# Fitting a helix to the sheet and loops of a DUF3788 protein

The site on this bacterial DUF3788 family protein mixes two kinds of chemistry. Aromatic and aliphatic side chains lie among hydroxyls, basic groups and exposed loop backbone, so a binder must cover the greasy surface without stranding polar atoms away from water. The candidate is a 90-residue minibinder that faces the site mainly with its second helix. All structures and binding outcomes here are computed, and none has been measured.

Target sequence: MEWSILYGSDNQPAFKQIDEYVNNELWQGLNTYLQEAYDIFPKLSYSRCSMQPGWNVKYQKSGKSLCTLYPMQNSFIALVVIGNKEAVEADMLIPSCSEYTKTIYQNTAFSLGGRWLMLQVSEQSVLQDVINLIQIRVKPKENSKR

Starting binder, the current lead until a design surpasses it: QTLEEMIRDFIRGARDIHDRMRRIRRRNALLGGGGHFTHRQREQIKADEDEDDNILQELWFEFLYLLARATPAQQRRINDAIDYYVPPNQ

The predicted pose of the binder on its target:
Amino acid sequence: MEWSILYGSDNQPAFKQIDEYVNNELWQGLNTYLQEAYDIFPKLSYSRCSMQPGWNVKYQKSGKSLCTLYPMQNSFIALVVIGNKEAVEADMLIPSCSEYTKTIYQNTAFSLGGRWLMLQVSEQSVLQDVINLIQIRVKPKENSKR
Amino acid sequence: QTLEEMIRDFIRGARDIHDRMRRIRRRNALLGGGGHFTHRQREQIKADEDEDDNILQELWFEFLYLLARATPAQQRRINDAIDYYVPPNQ
Repeated sequence: MEWSILYGSDNQPAFKQIDEYVNNELWQGLNTYLQEAYDIFPKLSYSRCSMQPGWNVKYQKSGKSLCTLYPMQNSFIALVVIGNKEAVEADMLIPSCSEYTKTIYQNTAFSLGGRWLMLQVSEQSVLQDVINLIQIRVKPKENSKR
Repeated sequence: QTLEEMIRDFIRGARDIHDRMRRIRRRNALLGGGGHFTHRQREQIKADEDEDDNILQELWFEFLYLLARATPAQQRRINDAIDYYVPPNQ
């Protein structure tokens, strides 16, 4: 059943229900990492967009988006926006990323205020790429004392 | 709904988020005239930023849909609207 049909705009899922639908340890790992490293809780938002409809999981810190996560059966998409201010650092990171992430980056032009990197997370290497990109966007709490 | 109507709706959406961001910036400047926001004002500012982010993400998905189907002339119109209404952050 389609995610947006299973949980409509007036039927917000619990986080556990999202976990069960995604059924993917990389999802649990990313959510745990973000909540602990940035000391934040996610927000759920409902998208009516035809390409990615339904409830998504948003992480923000200090008024900046860290990522938006789109649940899929046995997978998920992580959307990470790299703005103009982060472009040089991101360019320096990409050569060390997986071939999948390199391809997405090369094919994603700057538009609408940033590079909108839409990464389907199916392997640990891509998860690490997502984490590294998020760290460019906003530095985690662990990199500074107190 | 025709592709041309969808392009016009997209451009209107880009203009609307531009106008929304400008109104919010002006309001916040007036509220913050003393150099300090209250707790409720900070909560409203965060909520406004979250909503702006959601609107931009929906526009981005519409943008991808339209570009996949638009003629070169239509693509130019779409990109011109983005350049005018949603320029890079400073």

## The second helix and its supports

The first design is E49D+L56P. On the binder's second helix, E49 grazes target G63 and L56 rests on target W116. With these swaps, the binder is predicted to bind worse, and no reliable pose emerges. Proline probably disrupts the helix, though its effect is not isolated.

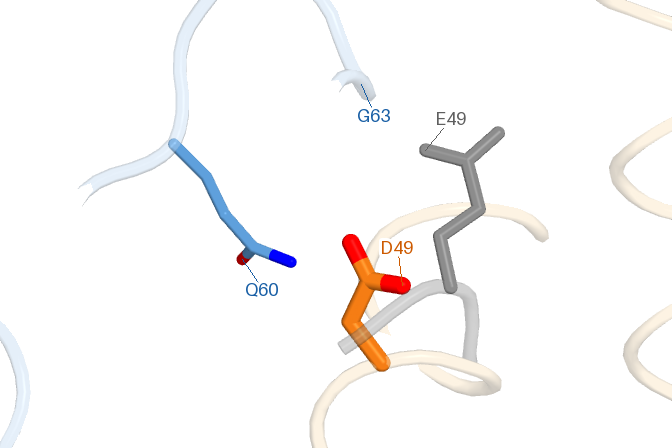
E49D, laid onto the earlier design's pose near target Q60 and G63, with the old side chain gray, the new one orange and target residues blue. Here and below, any dashes link polar atoms that lie close in one sampled model; only those that persist from model to model count as bonds in the text.

D50L+N54F replaces an aspartate that pairs with target K43 and touches target Q60, and an asparagine lying against target K58. Calculations indicate that the pair disfavors complex formation, leaving the pose uncertain. Two hydrophobic groups together may suit this lysine-rich patch poorly.

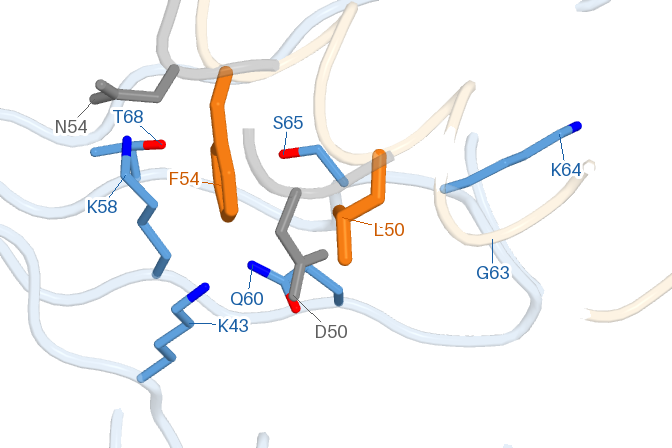
D50L+N54F beside target K43, K58 and Q60.

In Q57M+F61L, the original glutamine hydrogen-bonds to target K58 and T68 and covers target L79 and W116, while the phenylalanine meets target C49, Q52, Y70 and M118. Predicted binding holds about steady, and the current lead stays. Both replacements keep much of the packing, and the pose shifts so that binder E58 and E62 bond to target S47 and S50, possibly offsetting the lost hydrogen bonds.

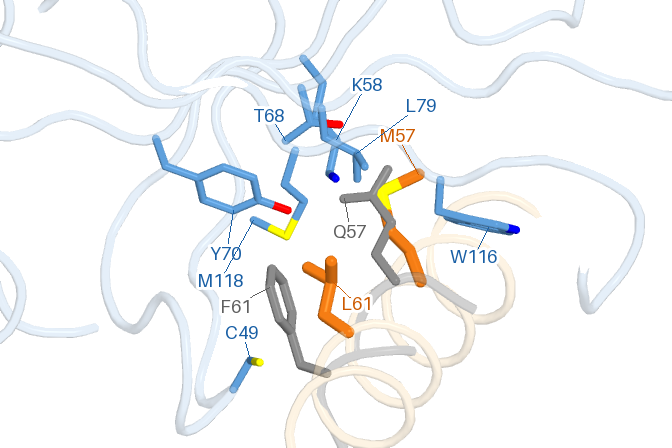
Q57M+F61L among target T68, Y70, L79, W116 and M118.

F61D+L64F alters that same phenylalanine and a leucine that skims target M51. Modelling suggests poorer binding, with no dependable pose. The cost of burying a carboxylate near target Y70 and M118 is a plausible cause.

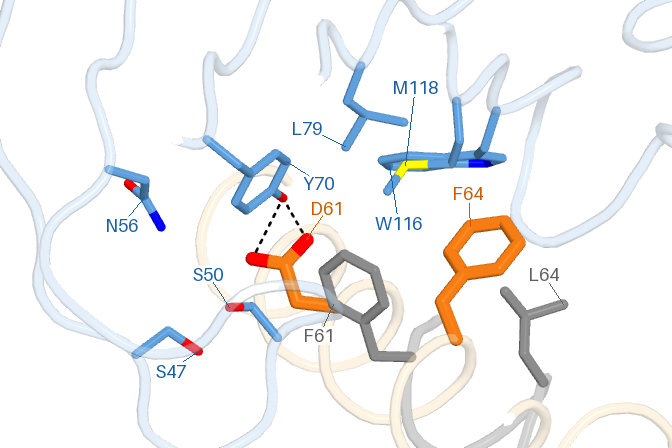
F61D+L64F near target S50, Y70 and M118.

Q57M+I82E combines the methionine swap with a change in the third helix, where I82 leans on target L112. The binder is expected to bind worse, and its placement is unresolved. Since methionine is tolerated alongside F61L, suspicion falls on putting a charge beside the target's leucine.

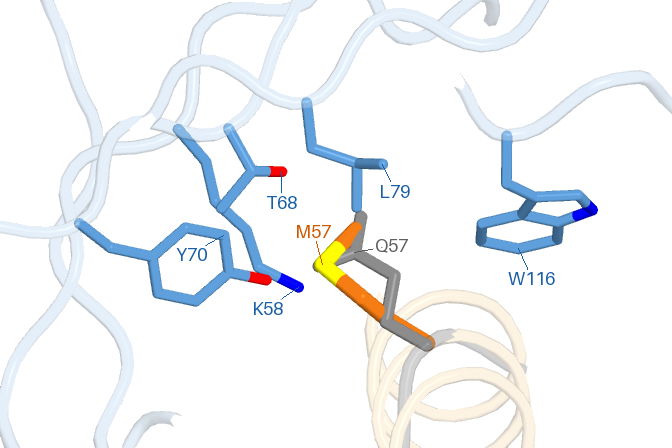
Q57M with target K58, T68, L79 and W116.

E49S+E58H exchanges two lightly engaged glutamates, one near target G63 and the other near target Y46 through C49. Calculations indicate that the complex is less favored, and give no trustworthy pose. Losing negative charge beside a basic surface may matter, but the sparse original contacts explain little.

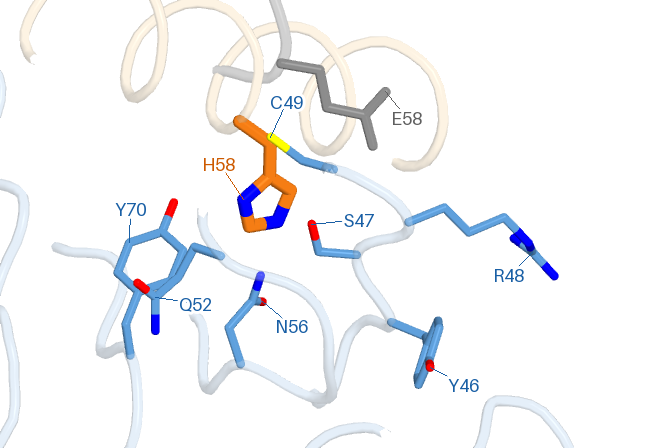
E58H beside target Y46, S47, R48 and C49.

## The hydrophobic patch and the basic rim

F61L+P88Y changes the central phenylalanine near target Y70 and a proline in the binder's tail that touches target F110. Predicted binding improves, and both swaps enter the current lead. L61 fits against target C49, Q52 and Y70, Y88 lies on target F110, and binder D53 and E58 gain hydrogen bonds. Aromatic packing by the tail may help, although neither swap is tested alone.

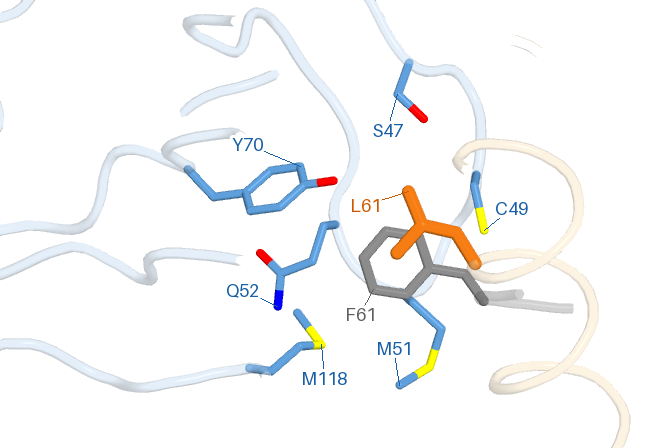
F61L among target C49, Q52, Y70 and M118.

D53E lengthens a second-helix side chain that hydrogen-bonds to the backbone of target S65. Modelling suggests far better binding, and this design becomes the current lead. E53 keeps that bond and adds a salt bridge to target R137, apparently brought within reach by the extra methylene. Nearby, binder K46 meets target S62 and binder D50 engages target G63 and K64, though a few contacts elsewhere lapse.

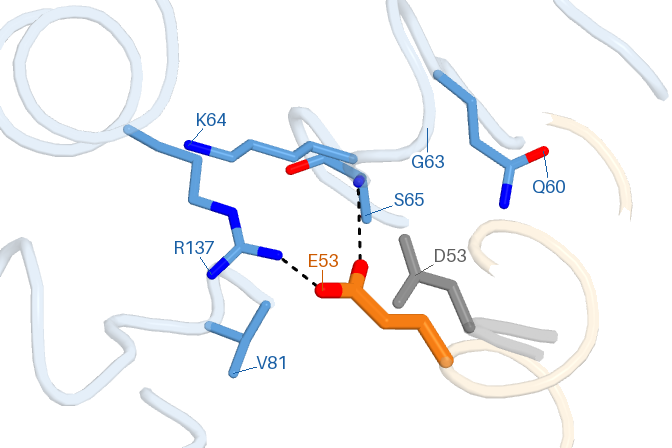
D53E with target K64, S65 and R137.

L56V+I82Y changes two binder residues that touch target L112, with L56 also covering target W116. The binder is predicted to bind far worse. V56 no longer reaches the tryptophan, and although Y82 bonds to target S111, binder K46 and D50 lose their new contacts. A shorter side chain and a bulkier one may together unseat the helix.

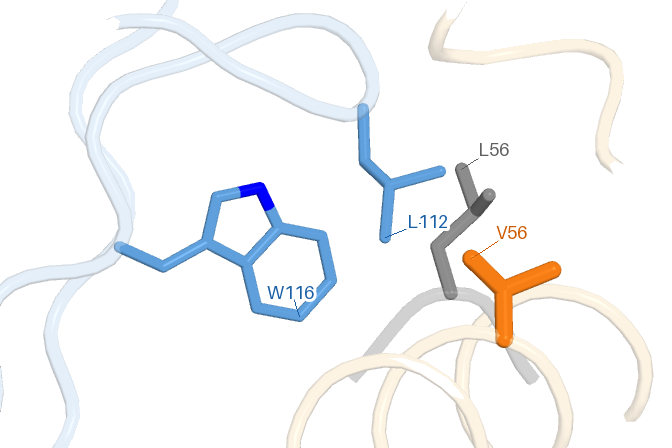
L56V beside target L112 and W116.

K46W+Y65Q acts at opposite ends of the binding helix, where K46 touches target S62 and G63 and Y65 touches target S50. Calculations indicate that the pair strongly disfavors the complex. W46 retains only target S62, Q65 makes scant contact, and binder L61 parts from target M51 and M118. Disturbing the ends seems to loosen the middle.

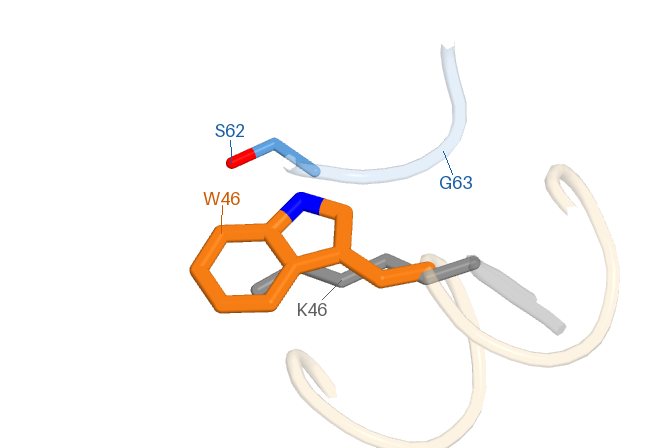
K46W next to target S62 and G63.

E53R reverses the charge of the glutamate that links target S65 and R137. Predicted binding weakens sharply. R53 loses both partners and bonds to the backbone of target G63 instead. The missing salt bridge and repulsion between the arginines are likely causes.

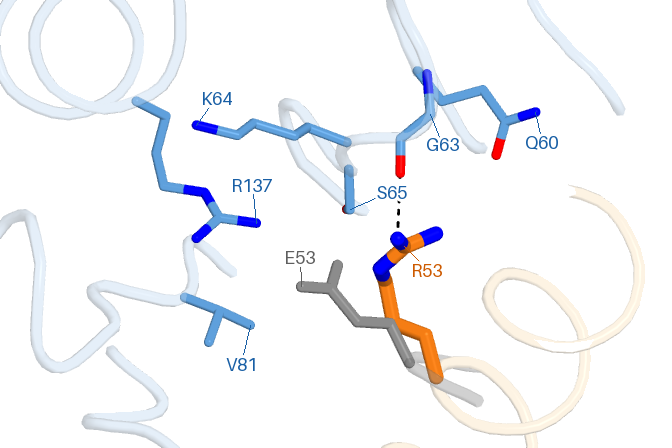
E53R near target G63, S65 and R137.

I82W enlarges the third-helix residue resting on target L112. Modelling suggests much poorer binding. W82 still touches that leucine, but binder K46 and D50 lose contacts with target S62 through K64, as though the large ring levers the binder away from the rim.

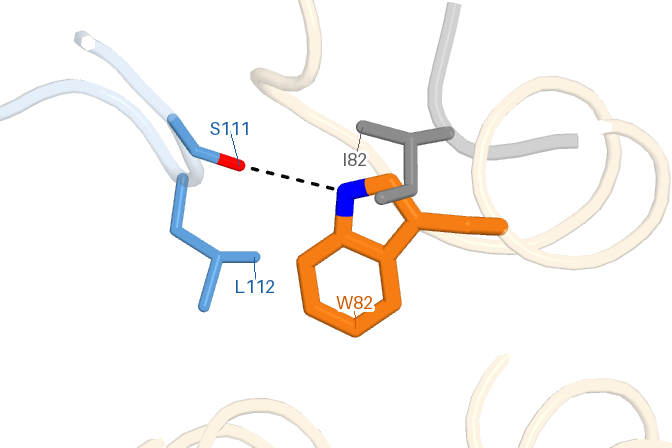
I82W beside target S111 and L112.

## The middle of the sheet and an adjoining loop

Q57V replaces a glutamine that, in the current lead, bonds to target T68 and Y70 and lies across target L79 and W116. The binder is expected to bind far worse. Valine hardly reaches any of them. Given the earlier tolerance of methionine, lost length and packing probably matter alongside the lost hydrogen bonds.

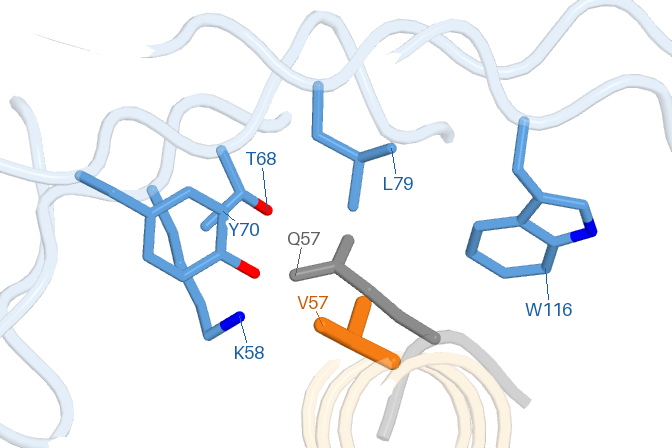
Q57V with target T68, Y70, L79 and W116.

E62Q neutralizes a second-helix glutamate bonded to both the backbone and the side chain of target S50. Calculations indicate that the swap disfavors association. Q62 makes neither bond and only brushes target C49, presumably because an amide cannot replace two accepting oxygens.

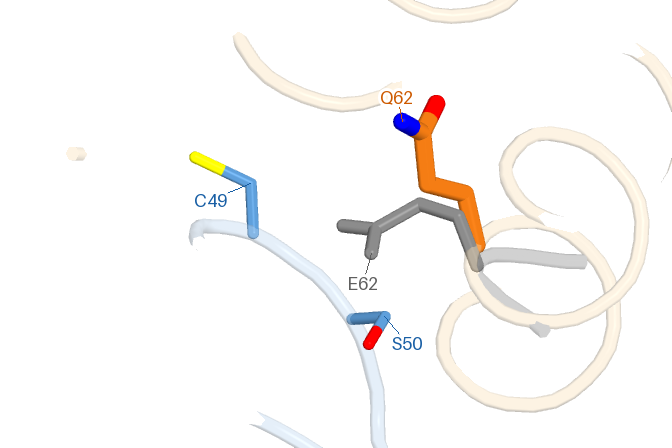
E62Q near target C49 and S50.

L56Y+Q57F puts rings in place of the leucine on target L112 and W116 and the glutamine bonded to target T68 and Y70. Computed binding weakens greatly. Y56 finds no lasting partner, while F57 packs against the sheet but cannot supply the hydrogen bonds. The two rings may be too bulky for this space.

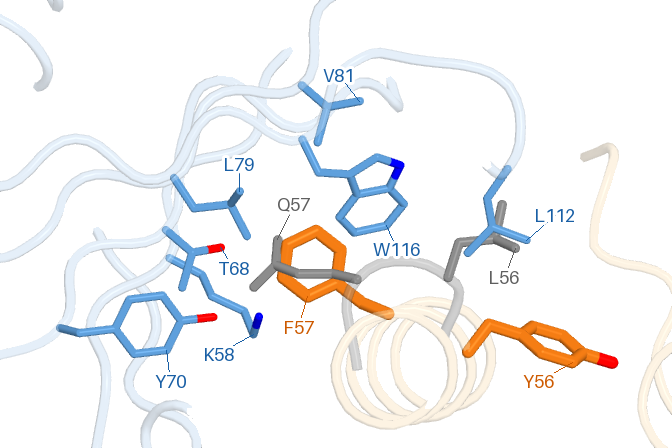
L56Y+Q57F among target T68, Y70, L112 and W116.

## The loops around the perimeter

Y88F+N89H alters the tail, where Y88 lies on target F110 and N89 grazes target N84. Modelling suggests poorer binding. F88 keeps the ring contact and H89 has no stable partner, so the contacts do not clearly explain the decline.

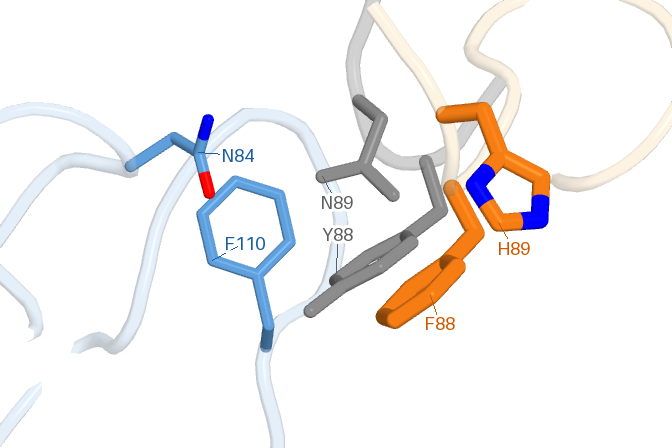
Y88F+N89H beside target N84 and F110.

F63S+L64Q makes two second-helix residues polar: F63, which touches target L112, and L64, which now touches target M51. The binder is predicted to bind better, and both swaps join the current lead. S63 has little contact, Q64 stays against the methionine, and binder Y88 gains a hydrogen bond to target N84. Less bulk at this edge may let the binder settle, but credit cannot be divided between the swaps.

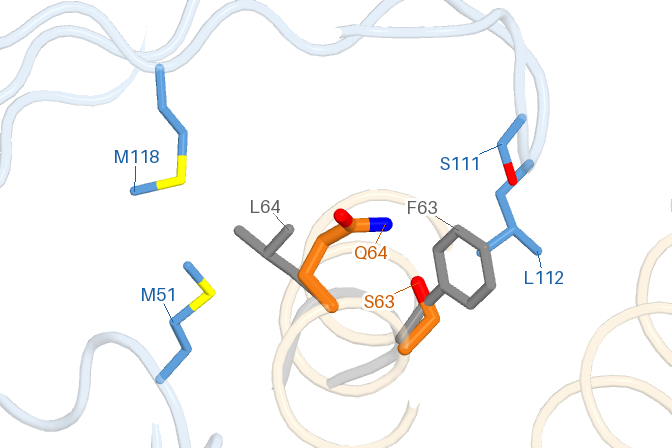
F63S+L64Q with target M51, S111 and L112.

R8E+D50L changes a first-helix arginine with no steady target partner, and the aspartate that touches target Q60 and G63 and bonds to the backbone of target K64. Calculations indicate a roughly neutral effect, so the current lead stands. L50 packs against all three, perhaps compensating for the bond. This hints that N54F contributes to the earlier decline with D50L, although the surrounding sequence differs.

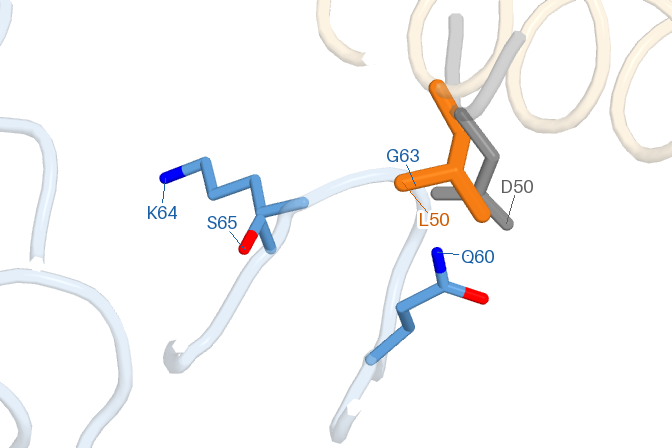
D50L beside target Q60, G63 and K64.

E49K+I82W replaces the glutamate now resting on target G63 and the isoleucine on target L112. Predicted binding falls steeply. K49 bonds to the backbone of target G63 and W82 to target S111, yet binder F10 loses target L112 and binder K46 loses target S62. Tryptophan alone is already damaging in the models, so the lysine need not be responsible.

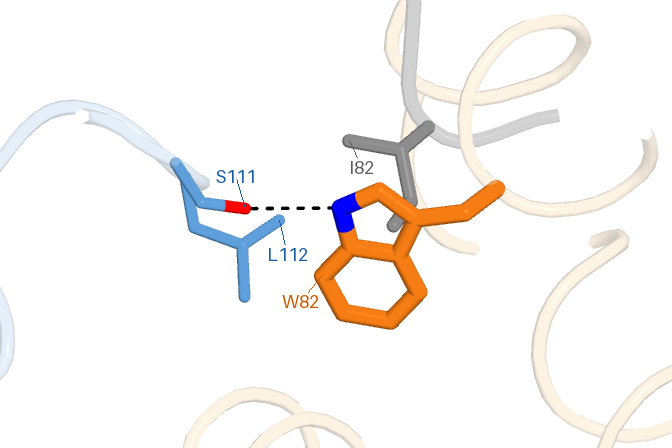
I82W with target S111 and L112.

## The interface as a whole

The best design carries D53E+F61L+F63S+L64Q+P88Y. It is predicted to bind far better than the start, with a confidently modelled interface.

Final sequence: QTLEEMIRDFIRGARDIHDRMRRIRRRNALLGGGGHFTHRQREQIKADEDEDENILQELWLESQYLLARATPAQQRRINDAIDYYVPYNQ

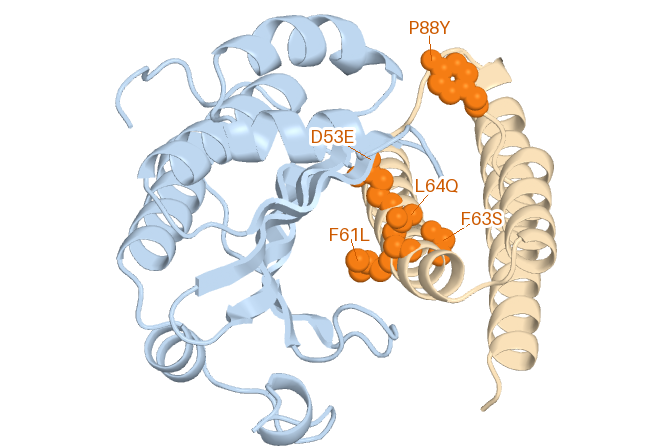
The whole final complex, with the target pale blue, the binder pale orange and side chains that differ from the start as orange spheres.

The predictions favor a helix with a hydrophobic center and well-placed polar anchors. Binder L56, W60 and L61 cover the surface formed by target L112, W116, M118 and M51. Position 57 calls for a long, flexible side chain, with glutamine also bonding to target T68 and Y70. The clearest preference is for glutamate at 53, long enough to reach target R137, while another glutamate at 62 holds target S50.

At the margins, the models favor a compact isoleucine at 82 against target L112. Tyrosine at 88 beside target F110 and N84, and polar residues at 63 and 64, are favored in the combinations tried. They argue against positive charge at 53, a short side chain at 57, an amide at 62 and a large ring at 82. Paired swaps also caution against replacing L56, placing an acid at 61 or 82, or changing K46 and Y65 together.